User: The target is a lipocalin-like domain-containing protein from Salegentibacter: MKLQFSLCFLFLSIGVCAQQTQDLEGTWRWTSPNGEDNFELTLEYIDGSKIRGKHCSVFHNGEKMDCQKRENDYSINLIKIAKNIYDGTIESRYSATSGRIRVQYHPQDVSLSFVLKAYPPGEFYLPDRALLYR

The starting design is a 93-residue minibinder: NEEGESESEQERYREKLREEYFEEYKKLVKELKKRLKEKKKQPKSKKDEELVEAIEDRLEEIMELFEELYEENDLWLQKIFVRAVRRMLERLQ

The predicted pose of the binder on its target:
Amino acid sequence: MKLQFSLCFLFLSIGVCAQQTQDLEGTWRWTSPNGEDNFELTLEYIDGSKIRGKHCSVFHNGEKMDCQKRENDYSINLIKIAKNIYDGTIESRYSATSGRIRVQYHPQDVSLSFVLKAYPPGEFYLPDRALLYR
Amino acid sequence: NEEGESESEQERYREKLREEYFEEYKKLVKELKKRLKEKKKQPKSKKDEELVEAIEDRLEEIMELFEELYEENDLWLQKIFVRAVRRMLERLQ
């Protein structure tokens, strides 16, 4: 029992180094060039290849909001399809309809590219594309 | 260590901003509710009624979310929400 716990702790230490590859974890932000549209992503890993998240858009200088910030509800689901590249969905909280997205991490400047690959069929306030920073 | 001191100063500044945004938010929401009530008593046009209703809906959504932003220490969205409420007040001139 004690020896097995010691081996688990050693492997967990090595596993901590592997967890340093959770590069998309956290909160990422974008503001449009004119300052009127704002978009936040909060992402967390479910495992090494799957991410869930929340978003908040405050568009048209505050006139339109499309936000999921509640602790127990997620609007974003992503699956890794290649190194630093994830495909998935985002649900607009304005219309409760989903679009398809691609999110790509750029390690050189620590940024996320966000692209709407397919629009939600209902009304939404999400960027077509954004380059987000922490 | 210098990095620790710099991080502590940033944390103190962030907490100061959090308090400032929350106080400004409360002040603006109180004033916005007062102005909305005044506008509803004296509607001047259908456009005015539509504007009041749109602002009420947006304010309700902001109020549902702001305490979550405060508790999560999301200063960026707190600032944006404060600005949104201020903009709503300006539109009700």

How does it sit on the target?

Model: Its second and third helices lie against several target strands and their adjoining loops. From helix 3, Trp76 covers the target's Arg29, Trp30, Asn38, Phe39 and Glu40, while Leu77, Ile80 and Phe81 rest on a patch that includes the target's Cys56 and Val58. Binder Arg91 pairs with target Glu63. Helix 2 meets the target's Met65 and offers acidic side chains to its Lys69 and Arg70. All structures and binding effects here are computed, and none has been tested experimentally.

User: What does R87T/R91I do?

Model: Predicted binding is far weaker. In the starting design, Arg87 grazes the target's Asn61 and Arg91 forms a salt bridge with its Glu63. The mutant cannot be placed reliably on the target. Removing both positive charges near an acidic residue is a plausible cause, though the two mutations cannot be separated.

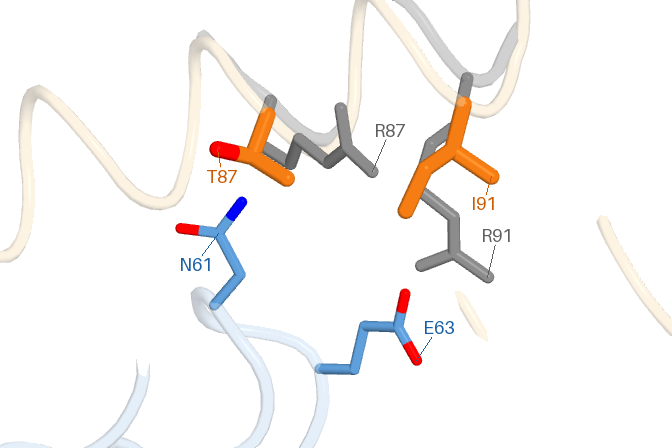
R87T/R91I overlaid on the starting pose near target Asn61 and Glu63, with old side chains gray, new ones orange and target residues blue. The close-ups each come from a single predicted structure, whose polar contacts are dashed; a bond that most other predictions lack is treated as absent in the text.

User: What about R58I?

Model: The modelled interface improves, making this the best design so far. On helix 2, Arg58 hydrogen-bonds to the backbone of target Glu63 and leans on Met65; Ile58 lies against both. A compact hydrophobic side chain may suit the methionine's surroundings better than a flexible, charged one. The gain comes even though binder Glu64, Glu72 and Asp74 lose their salt bridges to the target.

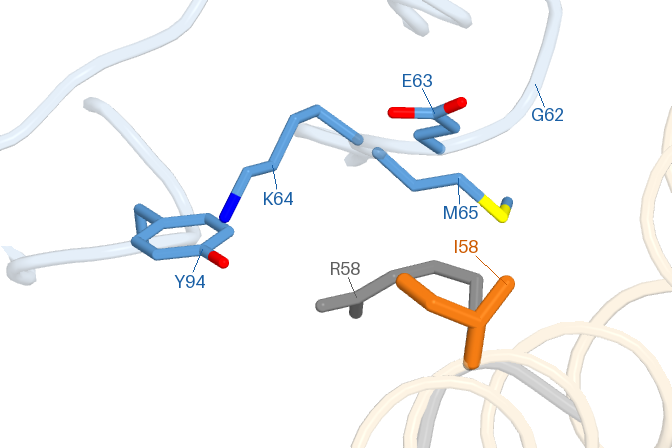
R58I beside target Gly62, Glu63, Lys64 and Met65.

User: With Ile58 in place, how does L65V fare?

Model: It ranks about the same, so Leu65 stays. This helix 2 leucine touches the target's Cys67 and Lys69, whereas the shorter valine reaches only Lys69. Binder Glu61 also settles against Lys69, and Ile58 leaves target Glu63. The contact with Cys67 appears dispensable.

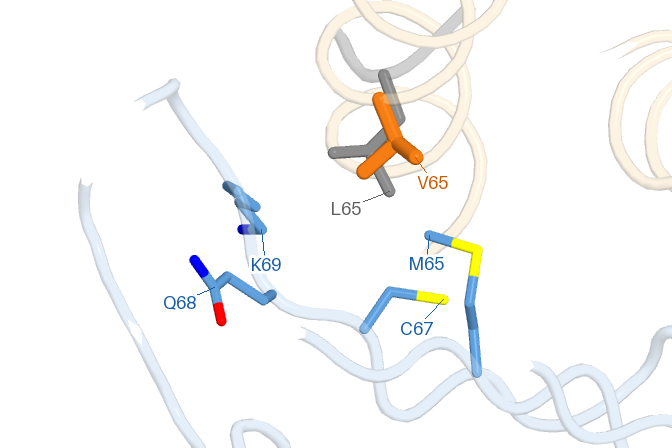
L65V with target Met65, Cys67, Gln68 and Lys69.

User: And W76R?

Model: Computed binding goes down sharply. Tryptophan spreads its broad ring system over the target's strands at Arg29, Trp30 and Asn38 through Glu40, and with arginine there is no dependable bound pose. Arginine could in principle pair with Glu40, but it offers less flat surface and brings a positive charge toward Arg29. As a lone mutation, it points to Trp76 as an anchor.

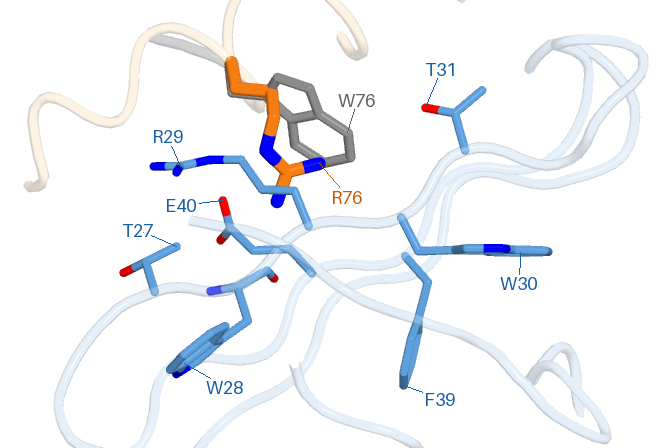
W76R overlaid on the earlier pose, with target Arg29, Trp30, Phe39 and Glu40.

User: What happens with F22L/R87H?

Model: Predicted affinity rises, and both mutations join R58I in the best design so far. Position 22, on helix 1, makes no lasting target contact with either side chain. In the preceding design, Arg87 touches target Asn61 and forms a salt bridge with Glu63; His87 nestles against both and hydrogen-bonds to Glu63. Binder Met88 also reaches Glu63, while Glu68 and Glu71 engage target Arg70. Histidine's fit against the loop is an appealing explanation, but Leu22 could contribute through the binder's own fold.

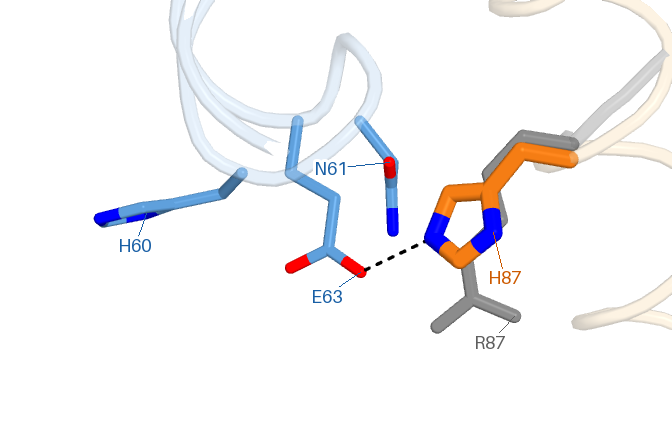
R87H next to target His60, Asn61 and Glu63.

User: From that design, what does E72N change?

Model: Predicted binding holds steady, and Glu72 is retained. Its salt bridge from helix 2 to target Arg70 disappears, and asparagine finds no regular partner. Binder Glu68 and Glu71 also serve Arg70, which may make this bridge redundant.

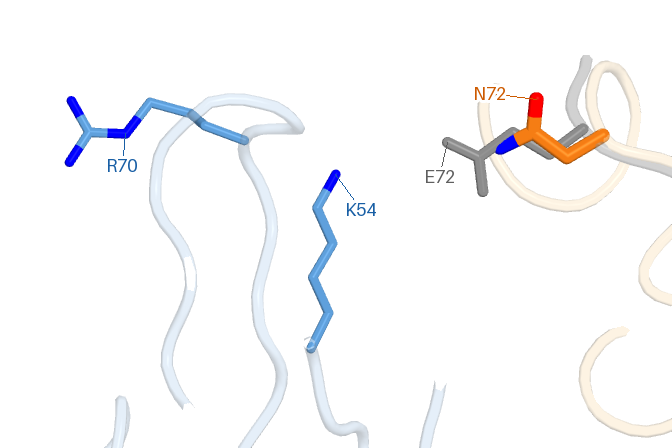
E72N near target Lys54 and Arg70.

User: How about L77Y/H87S?

Model: The modelled interface deteriorates badly. Leu77 sits on the target's Glu40 and Cys56; tyrosine hydrogen-bonds to Glu40 but leaves Cys56. Ser87 only brushes target Asn61, giving up histidine's hold on Glu63. Binder Asp74 gains a salt bridge to target Arg29 and binder Arg83 finds the target backbone, while Glu64 and Glu68 on helix 2 lose their partners. This suggests a shifted binder whose new polar contacts do not repay the losses. Either mutation could be responsible.

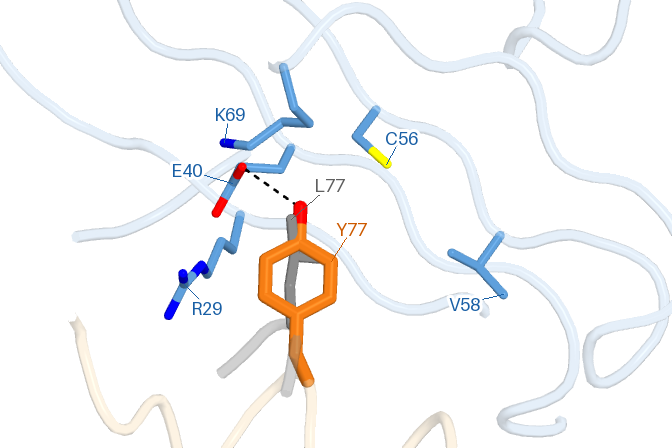
L77Y among target Arg29, Glu40, Cys56, Val58 and Lys69.

User: What comes of E68L/F81L?

Model: Computed binding is essentially unchanged, so neither mutation is kept. Glu68 lies along target Arg70 and hydrogen-bonds to its backbone, whereas Leu68 just skims Lys69. The bridges from binder Glu71 and Glu72 to Arg70 go too. Phe81 spans the target's Cys56, Val58 and Met65, and Leu81 keeps only Val58. Binder Leu65 now reaches Cys56, perhaps making up for the smaller side chain.

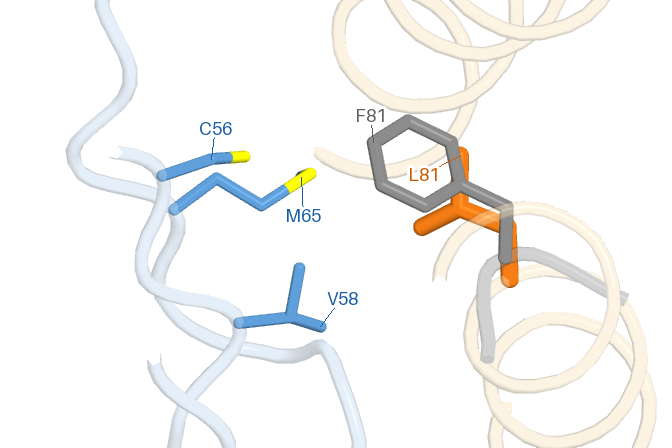
F81L facing target Cys56, Val58 and Met65.

User: And D74H/R91K?

Model: This mutant ranks worse and is set aside. Asp74, in the loop before helix 3, sits close to the like charge of target Glu40, and histidine replaces that pairing with a hydrogen bond. Lys91 preserves arginine's contact and salt bridge with target Glu63. Both look harmless or helpful, so the contacts do not explain the decline.

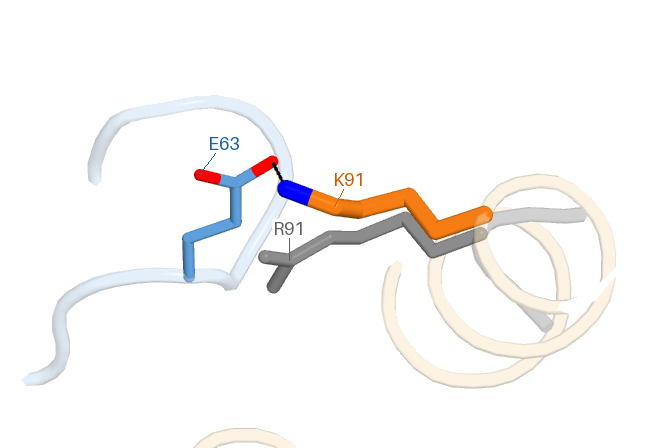
R91K alongside target Glu63.

User: What is the effect of I80V?

Model: Predicted affinity stays level, and Ile80 remains. Both side chains rest on the target's Asn38 and Val58. Valine is similarly branched and hydrophobic, and this spot on helix 3 apparently does not need isoleucine's extra carbon.

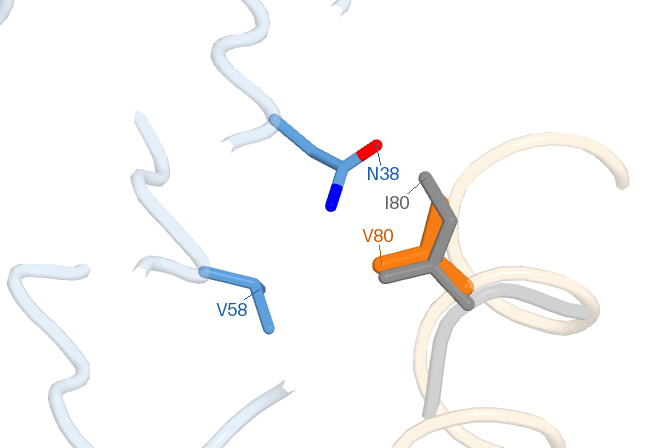
I80V against target Asn38 and Val58.

User: How does L65W/I80M do?

Model: Predicted affinity falls steeply. Trp65 keeps leucine's contacts with the target's Cys67 and Lys69 and extends to Arg70, while Met80 meets Asn38 and Val58 as isoleucine does. Binder Arg83 gains a hydrogen bond to the backbone of target Gly35, but Glu64 and Glu68 lose their grip on target Lys69 and Arg70. The bulky tryptophan may wedge helix 2 out of position, although the more flexible methionine could share the blame.

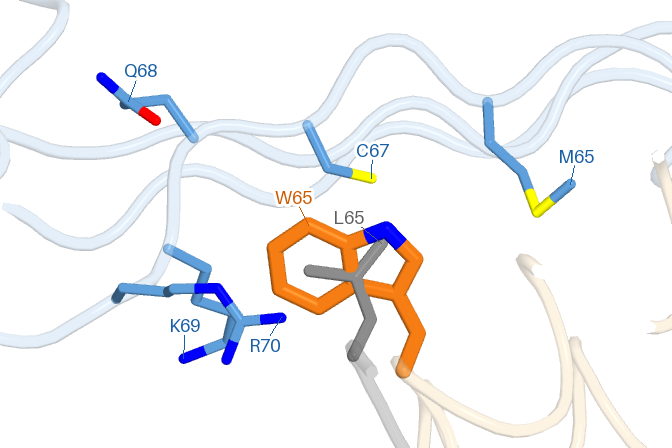
L65W with target Met65, Cys67, Lys69 and Arg70.

User: What about E64P?

Model: The ranking hardly moves, and the design keeps Glu64. Its salt bridge to target Lys69 is gone, and proline makes no persistent contact, so that bridge seems to add little. Proline usually disrupts helices, however, and a neutral prediction is no assurance that helix 2 would fold as well.

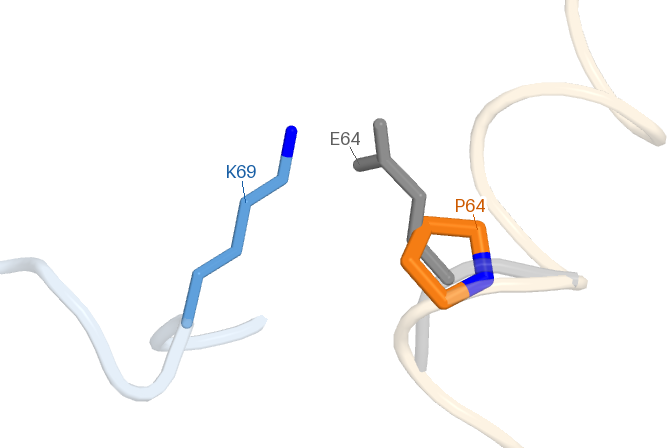
E64P near target Lys69.

User: And L65K/E72I?

Model: Predicted binding is comparable, and neither mutation carries forward. Lys65 trades leucine's contacts with the target's Cys67 and Lys69 for contact with Met65 and a hydrogen bond to the Gln68 backbone. Ile72 gives up the bridge to target Arg70, and binder Glu64 loses its bridge to Lys69. Position 65 seems able to hold a slender, flexible side chain even when it is charged.

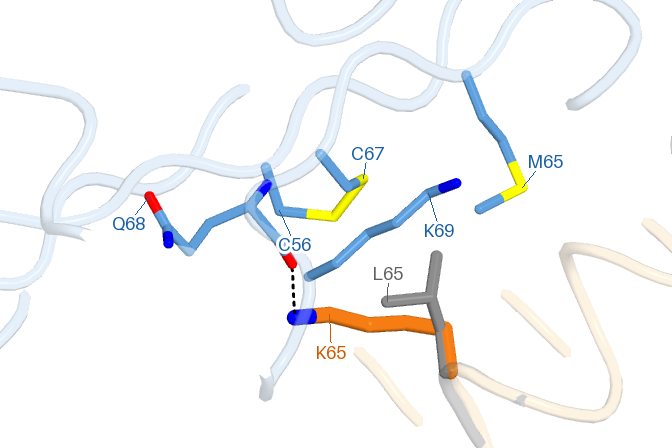
L65K beside target Met65, Cys67, Gln68 and Lys69.

User: What does W76S/H87S do?

Model: It ranks far worse. The small serines replace both the tryptophan over the target's strands and the histidine at its Asn61 and Glu63, and no convincing complex emerges. Given W76R, losing the tryptophan could be enough, so this says little about Ser87 itself.

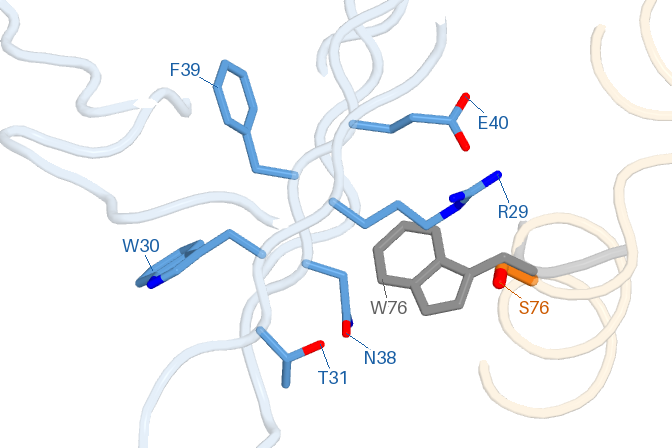
W76S overlaid on the earlier pose, with target Arg29, Trp30 and Asn38 through Glu40.

User: How does F81Y/R91M turn out?

Model: Computed binding drops a long way. Tyr81 still touches the target's Val58 and Met65 but loses Cys56, and Met91 lies against target Glu63 without a salt bridge. Leu81 also lacks the Cys56 contact in a mutant that holds its rank, so likelier causes are a hydroxyl on a nonpolar patch, the missing charge at 91, or both.

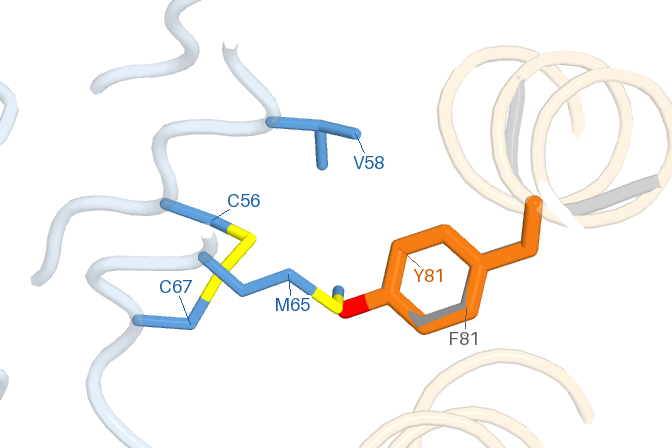
F81Y facing target Cys56, Val58, Met65 and Cys67.

User: What about W76D/H87R?

Model: Predicted binding is much weaker, and the binder's placement becomes uncertain. Aspartate removes tryptophan's wide contact with the strands and puts a negative charge near target Glu40. Arginine at 87, facing the target's Asn61 and Glu63, is compatible with a bound pose in earlier designs, so Asp76 is the likelier cause.

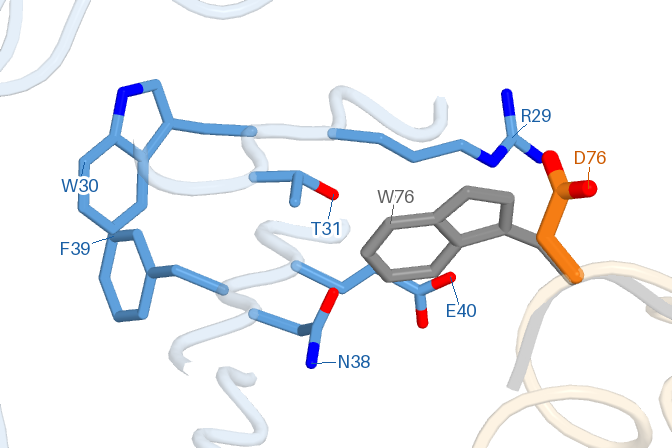
W76D overlaid on the earlier pose, with target Arg29, Trp30 and Asn38 through Glu40.

User: And E68D?

Model: The modelled interface is about as good as before, and Glu68 stays. The shorter aspartate loses the contact and backbone hydrogen bond with target Arg70 and only grazes Lys69. Binder Glu72 loses its bridge to Arg70 as well. As with Leu68, loosening this polar edge seems to cost little.

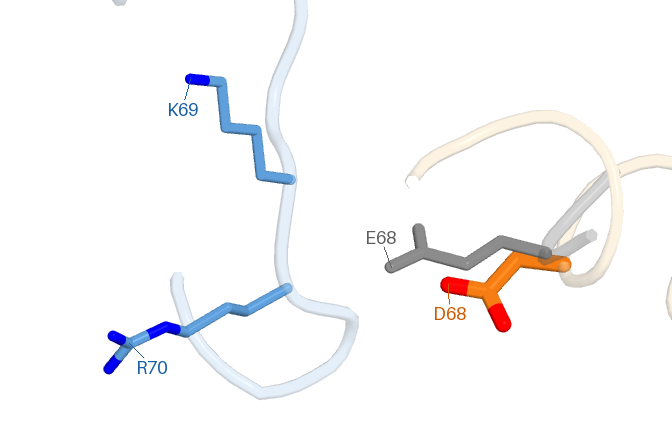
E68D near target Lys69 and Arg70.

User: Which design comes out best overall, and what does this target want?

Model: The best is F22L/R58I/R87H, which ranks better than the start and has a confidently modelled interface: NEEGESESEQERYREKLREEYLEEYKKLVKELKKRLKEKKKQPKSKKDEELVEAIEDILEEIMELFEELYEENDLWLQKIFVRAVRHMLERLQ

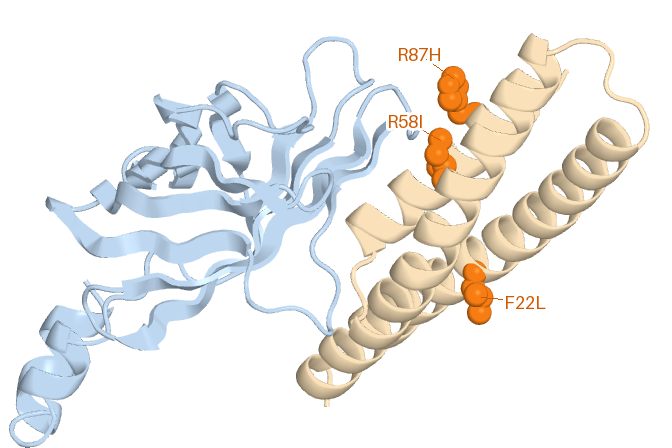
The whole final complex, with the target pale blue, the binder pale orange and side chains that differ from the start as orange spheres.

The predictions most clearly favor tryptophan at binder position 76, across the strands around target Arg29 and Glu40. Every mutant with arginine, serine or aspartate there loses a reliable pose. Next to it, they favor hydrophobic side chains at 77, 80 and 81 over the target's Cys56 and Val58, with room for valine at 80 or, alongside E68L, leucine at 81. Isoleucine beats arginine at 58, beside the target's Glu63 and Met65.

Target Glu63 appears best served by His87 and Arg91. Every mutant that replaces Arg91 ranks worse, even with lysine, though these positions only ever change in pairs. The same caveat applies to avoiding tyrosine at 77 or 81, tryptophan at 65 and methionine at 80, which appear only in poorly ranked double mutants.

The helix 2 edge facing target Lys69 and Arg70 is more forgiving: Glu64, Glu68 and Glu72 can each be replaced, and position 65 accepts leucine, valine or, alongside E72I, lysine. Overall, the predictions favor preserving helix 3's hydrophobic face and its hold on Glu63 over collecting salt bridges along that edge.